# Fitting an antibody to a cyclic phosphodiesterase-like protein

How do you grip a surface where acidic and basic side chains lie among aromatic and aliphatic ones? Charged groups are already comfortable in water, so a binder has to repay whatever hydration it takes away, while also matching the shape of the surface. That is the problem posed by our site, a largely helical patch on a cyclic phosphodiesterase-like protein from Verrucomicrobiota.

Here is the target: MREIRKATSLNCKSGVSAFVSRRTVIAHWLIPAEPAHGFFQGVINDLARRYDAPLFEPHVTVHVASNRADAAETAISEAARACKLIKLKALEIGHSSKFIKILFVQFALNRELRQLNERIRNAARDSSHYKLKPHLSLLYKKMPAVARRELADSIMAPFSEVIFDSLKAVRCISPTQNRADVEAWRVVAAASLSG

And here is our starting antibody Fv: VH: QVQLVQSGAEVKKPGASVKVSCKGSGYNFKLHNIHWVRQAPGQRLEWIGEIDPLIDEKKYNQKFKGRVTLTVDISASTAYMELSSLRSEDTAVYYCARLKLFPYSEEDIWGQGTLVTVSS VL: DVVMTQSPLSLPVTPGEPASISCRSSQSLVDPYGYTNLNWYLQKPGQSPQLLIYGVSNRASGVPDRFSGSGSGTDFTLKISRVEAEDVGVYYCMQARQDPITFGQGTKVEIK

Predicted starting complex, target first:
Amino acid sequence: MREIRKATSLNCKSGVSAFVSRRTVIAHWLIPAEPAHGFFQGVINDLARRYDAPLFEPHVTVHVASNRADAAETAISEAARACKLIKLKALEIGHSSKFIKILFVQFALNRELRQLNERIRNAARDSSHYKLKPHLSLLYKKMPAVARRELADSIMAPFSEVIFDSLKAVRCISPTQNRADVEAWRVVAAASLSG
Amino acid sequence: QVQLVQSGAEVKKPGASVKVSCKGSGYNFKLHNIHWVRQAPGQRLEWIGEIDPLIDEKKYNQKFKGRVTLTVDISASTAYMELSSLRSEDTAVYYCARLKLFPYSEEDIWGQGTLVTVSS
Amino acid sequence: DVVMTQSPLSLPVTPGEPASISCRSSQSLVDPYGYTNLNWYLQKPGQSPQLLIYGVSNRASGVPDRFSGSGSGTDFTLKISRVEAEDVGVYYCMQARQDPITFGQGTKVEIK
Repeated sequence: MREIRKATSLNCKSGVSAFVSRRTVIAHWLIPAEPAHGFFQGVINDLARRYDAPLFEPHVTVHVASNRADAAETAISEAARACKLIKLKALEIGHSSKFIKILFVQFALNRELRQLNERIRNAARDSSHYKLKPHLSLLYKKMPAVARRELADSIMAPFSEVIFDSLKAVRCISPTQNRADVEAWRVVAAASLSG
Repeated sequence: QVQLVQSGAEVKKPGASVKVSCKGSGYNFKLHNIHWVRQAPGQRLEWIGEIDPLIDEKKYNQKFKGRVTLTVDISASTAYMELSSLRSEDTAVYYCARLKLFPYSEEDIWGQGTLVTVSS
Repeated sequence: DVVMTQSPLSLPVTPGEPASISCRSSQSLVDPYGYTNLNWYLQKPGQSPQLLIYGVSNRASGVPDRFSGSGSGTDFTLKISRVEAEDVGVYYCMQARQDPITFGQGTKVEIK
């Protein structure tokens, strides 16, 4: 099946929506340091096996930009040199009906993360606005609301704060709608945050 | 305290069906998959399939697809495995299990096994 | 299907001496994120299987430290540093990297 032609979606309150074109983008991921990385990876792997869902690396998306691999590498390298390790306060385990936010750890936004978003956006020369609501997904599998709630209630987050020590630029299909889209994610650049 | 308890031994004729039950207790039954594994006399363990009680999804070893049906009764915390069109080579001990497959998974638990004998 | 091959299939041992069991998979058991889904089980006479080792080298709760697991990719080893009489039974490796889940043939450990 061929993808629908790219089209700019027009959001309006009349309830009429245009088709959102699918396109390749660069997502900028903040990656947890150990021991949190191993813990979240273990949870992701367990849930993926139990619920027949795709595997992925634990991450918090900081910005999403147009698909320019050269700009992506430069952007994360420049941003990484300018930023110390990022520490985020973990809040609740959330859930929703949206495929990209089925089950996740919610984090509090702070000034350091907002600054990182600005640096990446400026270095990539990307004027798009990514709404920064930091979260770390644990599962990409649609399920009934009752099941999502039960699952969210069963997960205990062992960290009140999580340290993040690196960035990755990842080529993604946007919007991410299904298992195949998740499995198509590919890292195109990586950088360590300065300590 | 956490356990899986299976139904008793069964003797069946070729062509019949058998339904083995597996009751979980001491844990939240719907949050953990139940696997079914069998062992014919003197043979290795053989995975039959698994069922996810939370979302009612099943996986079958293709070797058994078409003859095996996995179901659950959440209110009774009980899983069932039904095997149809029995043959003599289906004589085995049938186990249910909650498997620990990852470091942060819950503890591994096996039922006591159910002997199914298929004899003409 | 991933084929799991154990060696030896029969292992007579003297109490107090070490034992070693090999398991080989027909393809890598490592997922893209470095997880190796290889478990070891002991089935004592007349009992259900019991988990000894998960993820190659992690001992399950209550398993004595004379049991250790090692290996990578396709080649795995279970070692018992000093065999005790209670260690008799059949040992199985199991992979859960790909469906269907598959087991090795078993290694029967017995006191000679």

Every structure and every effect of an edit that we discuss is computed rather than measured. Heavy-chain and light-chain residues carry the prefixes H: and L:, target residues carry none, and numbering is sequential along each chain. Each variant is compared with the baseline, the best design so far.

## 1. H:F102Y

We begin in CDR-H3, adding a hydroxyl to a phenylalanine that rests against N45, D46 and R49. Relative to the baseline, H:F102Y is predicted to be highly detrimental to binding. The variant cannot be placed reliably on the target, so we have no new contacts to read. Perhaps the ring sits too snugly to accept a polar tip.

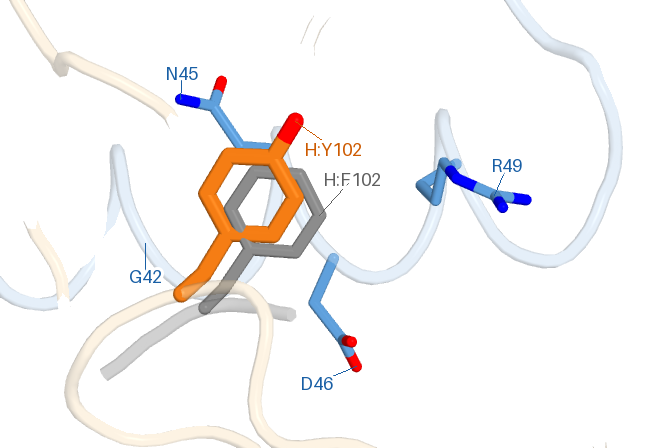
H:F102Y, with the old side chain gray, the new one orange, and target residues G42, N45, D46 and R49 blue. These views use one predicted model apiece and draw its polar contacts as dashes; a bond that most other predictions lack is treated as absent in the text.

## 2. H:E50D

In CDR-H2, H:E50 forms a salt bridge with R49, and aspartate shortens it by one carbon. In the prediction, H:E50D appears to impair binding severely. Yet the bridge survives, and H:K59 gains a hydrogen bond to the R49 backbone. The contacts do not explain the loss on this baseline.

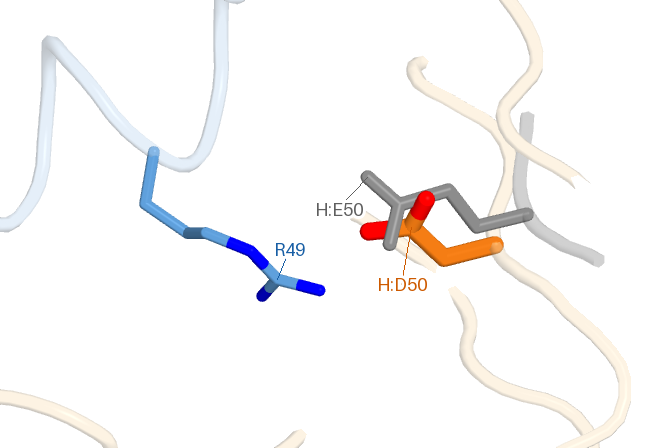
H:E50D beside target residue R49.

## 3. H:K30Y

Now to CDR-H1, where tyrosine replaces a lysine that touches E150 and pairs with its charge. The H:K30Y variant is expected to leave this binder far less able to bind. No dependable arrangement of the complex emerges. Losing the charge pair may be responsible, or the ring may not fit.

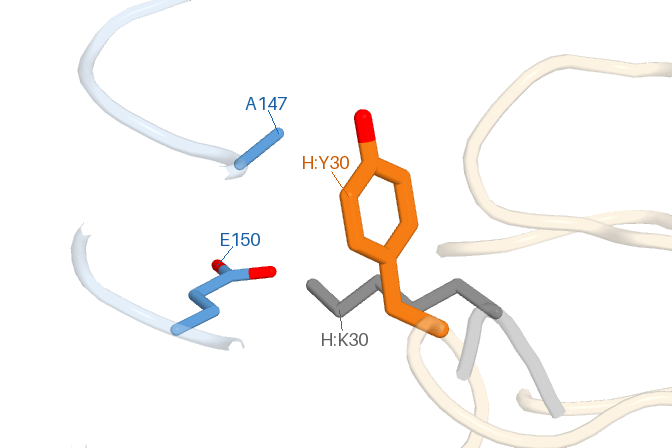
H:K30Y with target residues A147 and E150.

## 4. H:E57D

Back in CDR-H2, H:E57 makes a salt bridge with K141, and this edit puts the acid on a shorter arm. Think of H:E57D as a large predicted downgrade to binding. The binder's placement becomes uncertain, so we can only speculate that a charge held nearer the backbone suits this spot poorly.

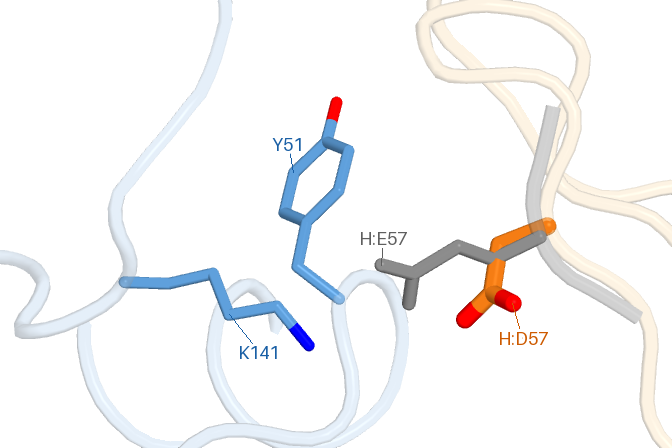
H:E57D with target residues Y51 and K141.

## 5. H:E57L

At the same position, leucine replaces the glutamate that pairs with K141. H:E57L is predicted to be highly beneficial for binding, and it enters the baseline. The salt bridge is gone, and leucine lies against Y51 and D52, while H:Y104 loses touch with G42. Taking both edits here together, nonpolar contact beside Y51 seems to be worth more than an acid of either length.

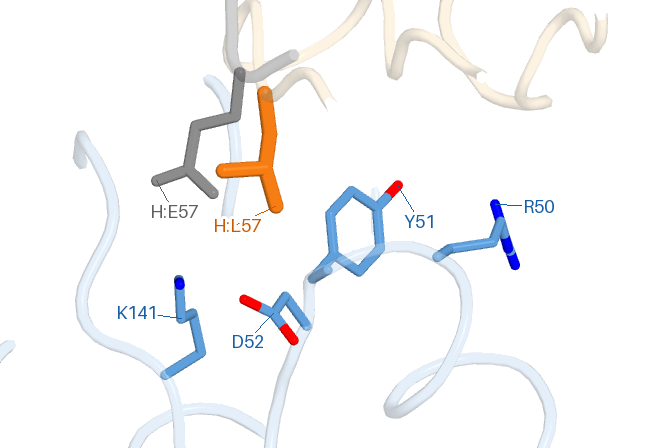
H:E57L with target residues R50, Y51, D52 and K141.

## 6. H:L31Y

In CDR-H1, H:L31 hydrogen-bonds to R50 through its own backbone, and we give it a tyrosine side chain. As modelled, H:L31Y appears to impair binding. Tyrosine keeps that bond, adds another to the E150 backbone, and touches E150, L151 and S154, while H:Y104 regains G42. Accommodating the ring may carry a cost that these extra contacts do not reveal.

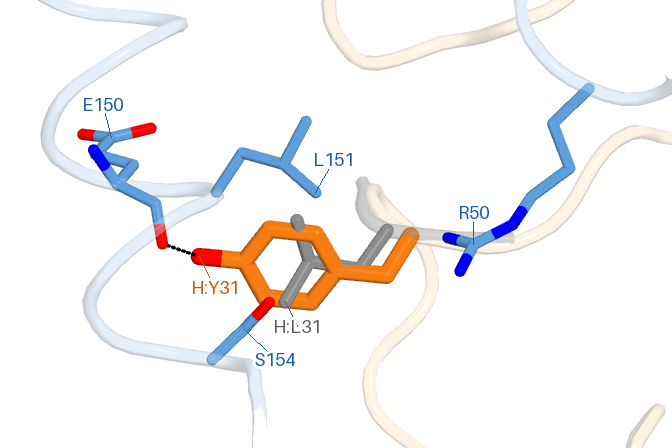
H:L31Y with target residues R50, E150, L151 and S154.

## 7. H:Y104R

In CDR-H3, arginine replaces a tyrosine that leans on F39. The H:Y104R variant is expected to leave the binder about as able to bind as before, so the baseline stands. Arginine touches both F39 and G42, suggesting that its long chain and flat head can stand in for the ring.

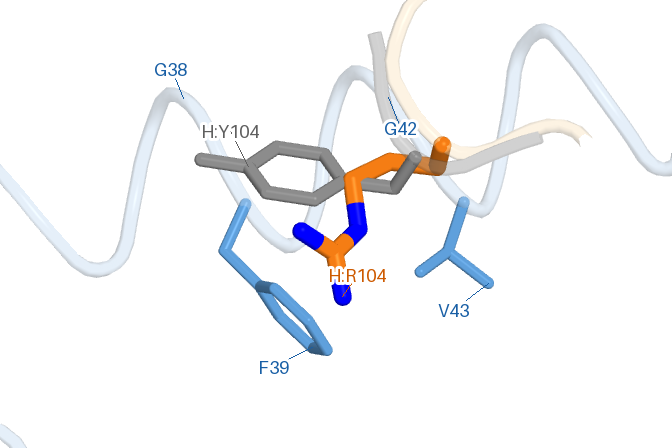
H:Y104R with target residues G38, F39, G42 and V43.

## 8. H:L54V

H:L54, in CDR-H2, nestles among Y51, A147 and L151, and valine trims it by a carbon. Think of H:L54V as a major downgrade to predicted binding. Valine reaches only A147. Elsewhere, H:K59 stops packing against D52, and H:Y104 picks up G38. This nonpolar patch probably needs leucine's reach.

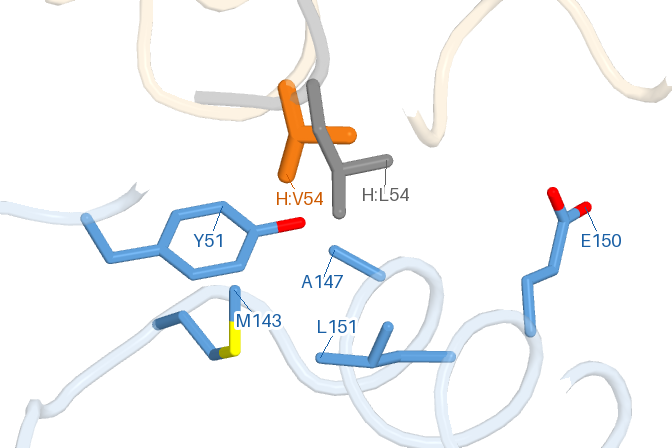
H:L54V with target residues Y51, M143, A147, E150 and L151.

## 9. H:L101F

In CDR-H3, H:L101 lies against R49, and we make it a phenylalanine. H:L101F is computed to be beneficial for binding, and we carry it forward. The partner is still R49, although H:S105 loses its hydrogen bond to D46. A plausible reason is cation–π attraction, which an aromatic face can offer arginine and leucine cannot.

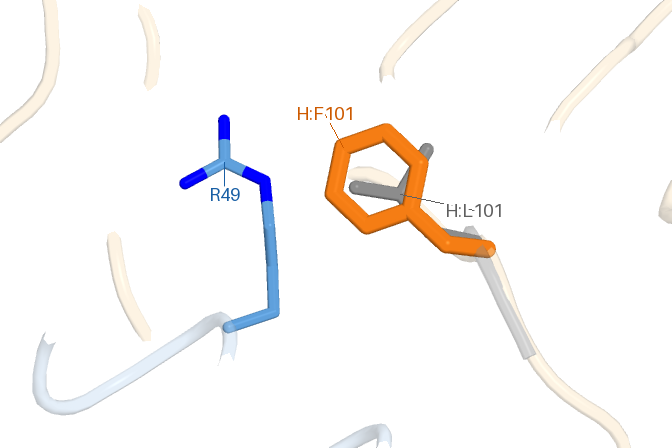
H:L101F beside target residue R49.

## 10. H:Y104R

With H:F101 now in the loop, arginine again replaces the tyrosine resting on F39. H:Y104R appears to have essentially no effect on modelled binding, and tyrosine stays. Arginine holds the F39 contact, H:S105 recovers its bond to D46, and L:D99 loses its salt bridge with R49. Those shifts may roughly cancel.

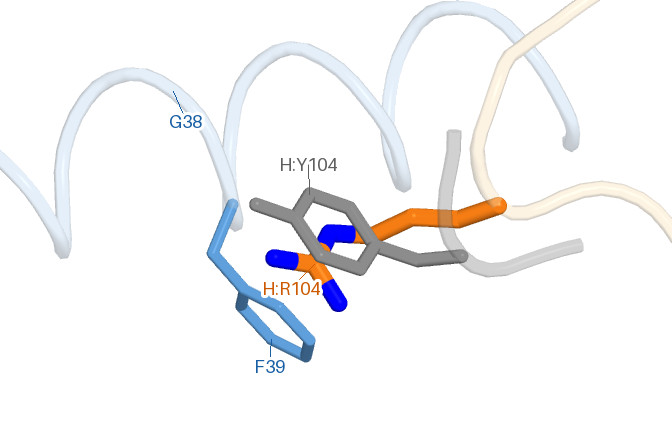
H:Y104R with target residues G38 and F39.

## 11. H:F101Y

Next we add a hydroxyl to H:F101, the ring beside R49. The H:F101Y variant is predicted to leave the binder less able to bind. Tyrosine still meets R49, so the contacts give no clear answer. Possibly the hydroxyl sheds water without finding a partner.

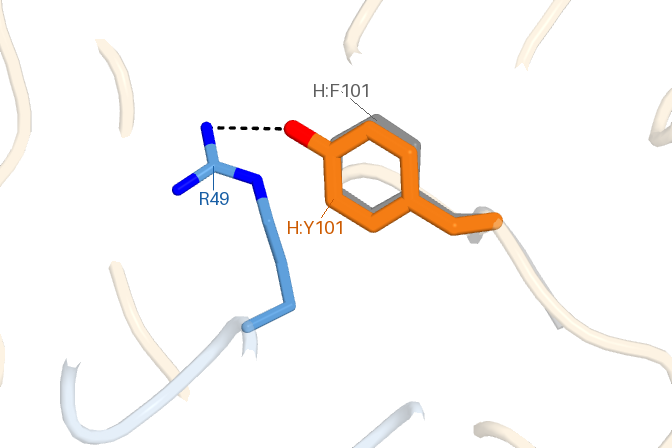
H:F101Y beside target residue R49.

## 12. H:N33Y

In CDR-H1, tyrosine replaces an asparagine that touches R50 and hydrogen-bonds to its backbone. Think of H:N33Y as a steep downgrade to computed binding. We get no trustworthy picture of this complex. A small amide so close to the target's main chain probably leaves little room for a ring.

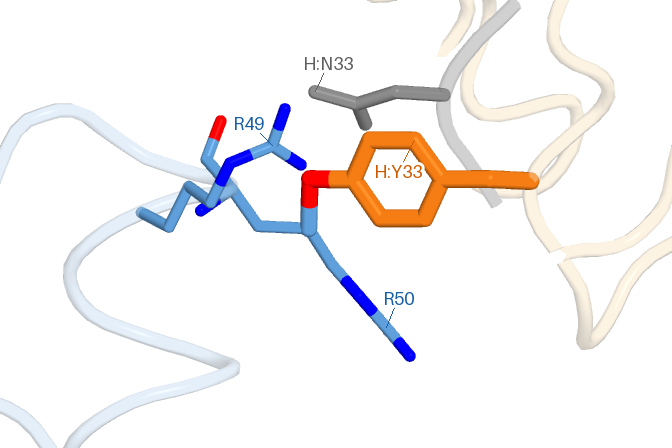
H:N33Y with target residues R49 and R50.

## 13. H:E50D

We return to the glutamate bridging to R49, shortening it in a baseline that now has H:L57 and H:F101. H:E50D is predicted to be roughly neutral for binding, and glutamate stays. Aspartate makes no persistent target contact, the backbone of L:A96 gains a hydrogen bond to R49, and L:Y33 leaves Q41. Compare variant 2: the intervening edits may have made the interface less dependent on this glutamate.

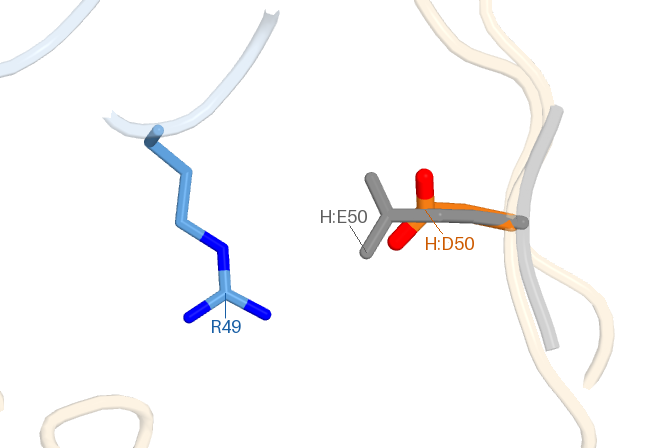
H:E50D beside target residue R49.

## 14. H:D52S

In CDR-H2, the binder's H:D52 sits against Y51, and serine makes it smaller and uncharged. In the prediction, H:D52S appears to improve binding, and it joins the baseline. Serine still touches Y51, the H:L31 backbone gains a hydrogen bond to Y51, and H:S105 settles against D46. Removing a carboxylate may lower the cost of burial and let Y51 seat better.

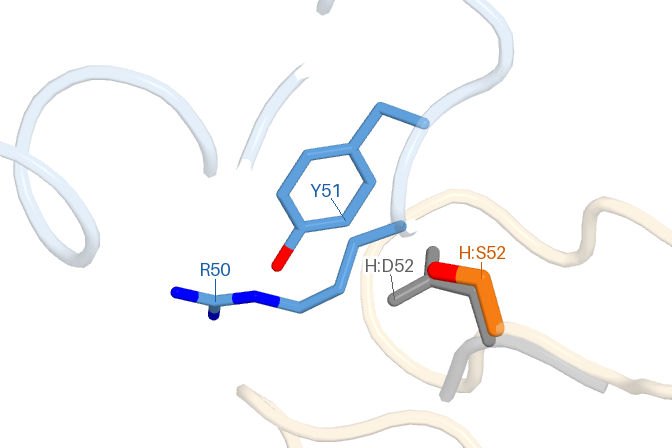
H:D52S with target residues R50 and Y51.

## 15. H:L31R

H:L31 now touches E150 while its backbone bonds to R50 and Y51, and we swap in arginine. The H:L31R variant is expected to leave the binder about equally able to bind, so leucine stays. Arginine keeps those contacts, reaches S154 and forms a salt bridge with E150, which also gains contacts from H:N28 and H:L54. The new polar interactions may only just repay their lost hydration.

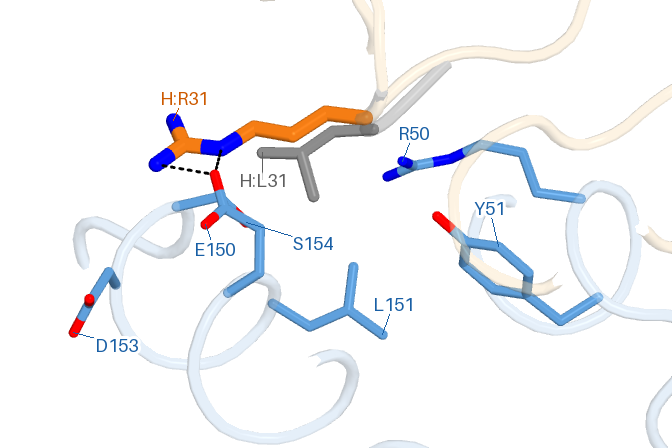
H:L31R with target residues R50, Y51, E150 and S154.

## What this target wants

Our best design carries H:E57L, H:L101F and H:D52S, and is predicted to bind far better than the start, with a confidently modelled interface.

Here is its sequence: VH: QVQLVQSGAEVKKPGASVKVSCKGSGYNFKLHNIHWVRQAPGQRLEWIGEISPLIDLKKYNQKFKGRVTLTVDISASTAYMELSSLRSEDTAVYYCARLKFFPYSEEDIWGQGTLVTVSS VL: DVVMTQSPLSLPVTPGEPASISCRSSQSLVDPYGYTNLNWYLQKPGQSPQLLIYGVSNRASGVPDRFSGSGSGTDFTLKISRVEAEDVGVYYCMQARQDPITFGQGTKVEIK

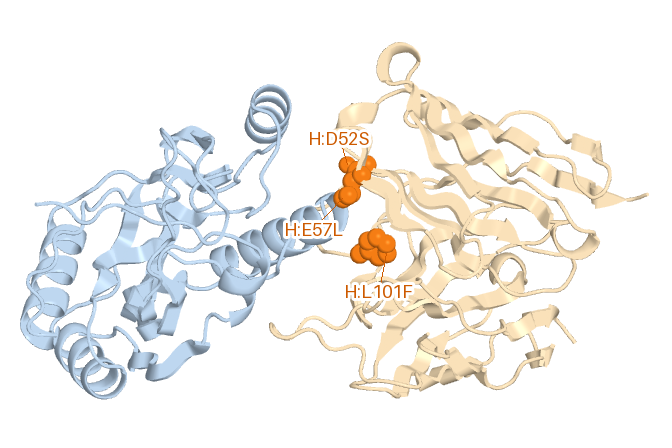
The whole final complex, with the target pale blue, the binder pale orange, and side chains that differ from the start as orange spheres.

So what should you take away? The predictions favor a binder built around R49, R50 and Y51. For R49, they favor phenylalanines at H:101 and H:102, with H:E50 and L:D99 supplying opposite charge. R50 is held by the small amide of H:N33 and the backbone of H:L31. Around Y51, they favor uncharged side chains: serine at H:52 and leucines at H:54 and H:57. They also favor keeping H:K30 opposite E150, while H:104 accepts either tyrosine or arginine against F39.

The predictions argue against hydroxyls on the two phenylalanines, tyrosine at H:30, H:31 or H:33, acids at H:52 or H:57, and a shorter side chain at H:54. Shortening H:E50 is neutral at best. And be wary of extra contacts for their own sake, since both edits at H:31 add them and neither improves predicted binding.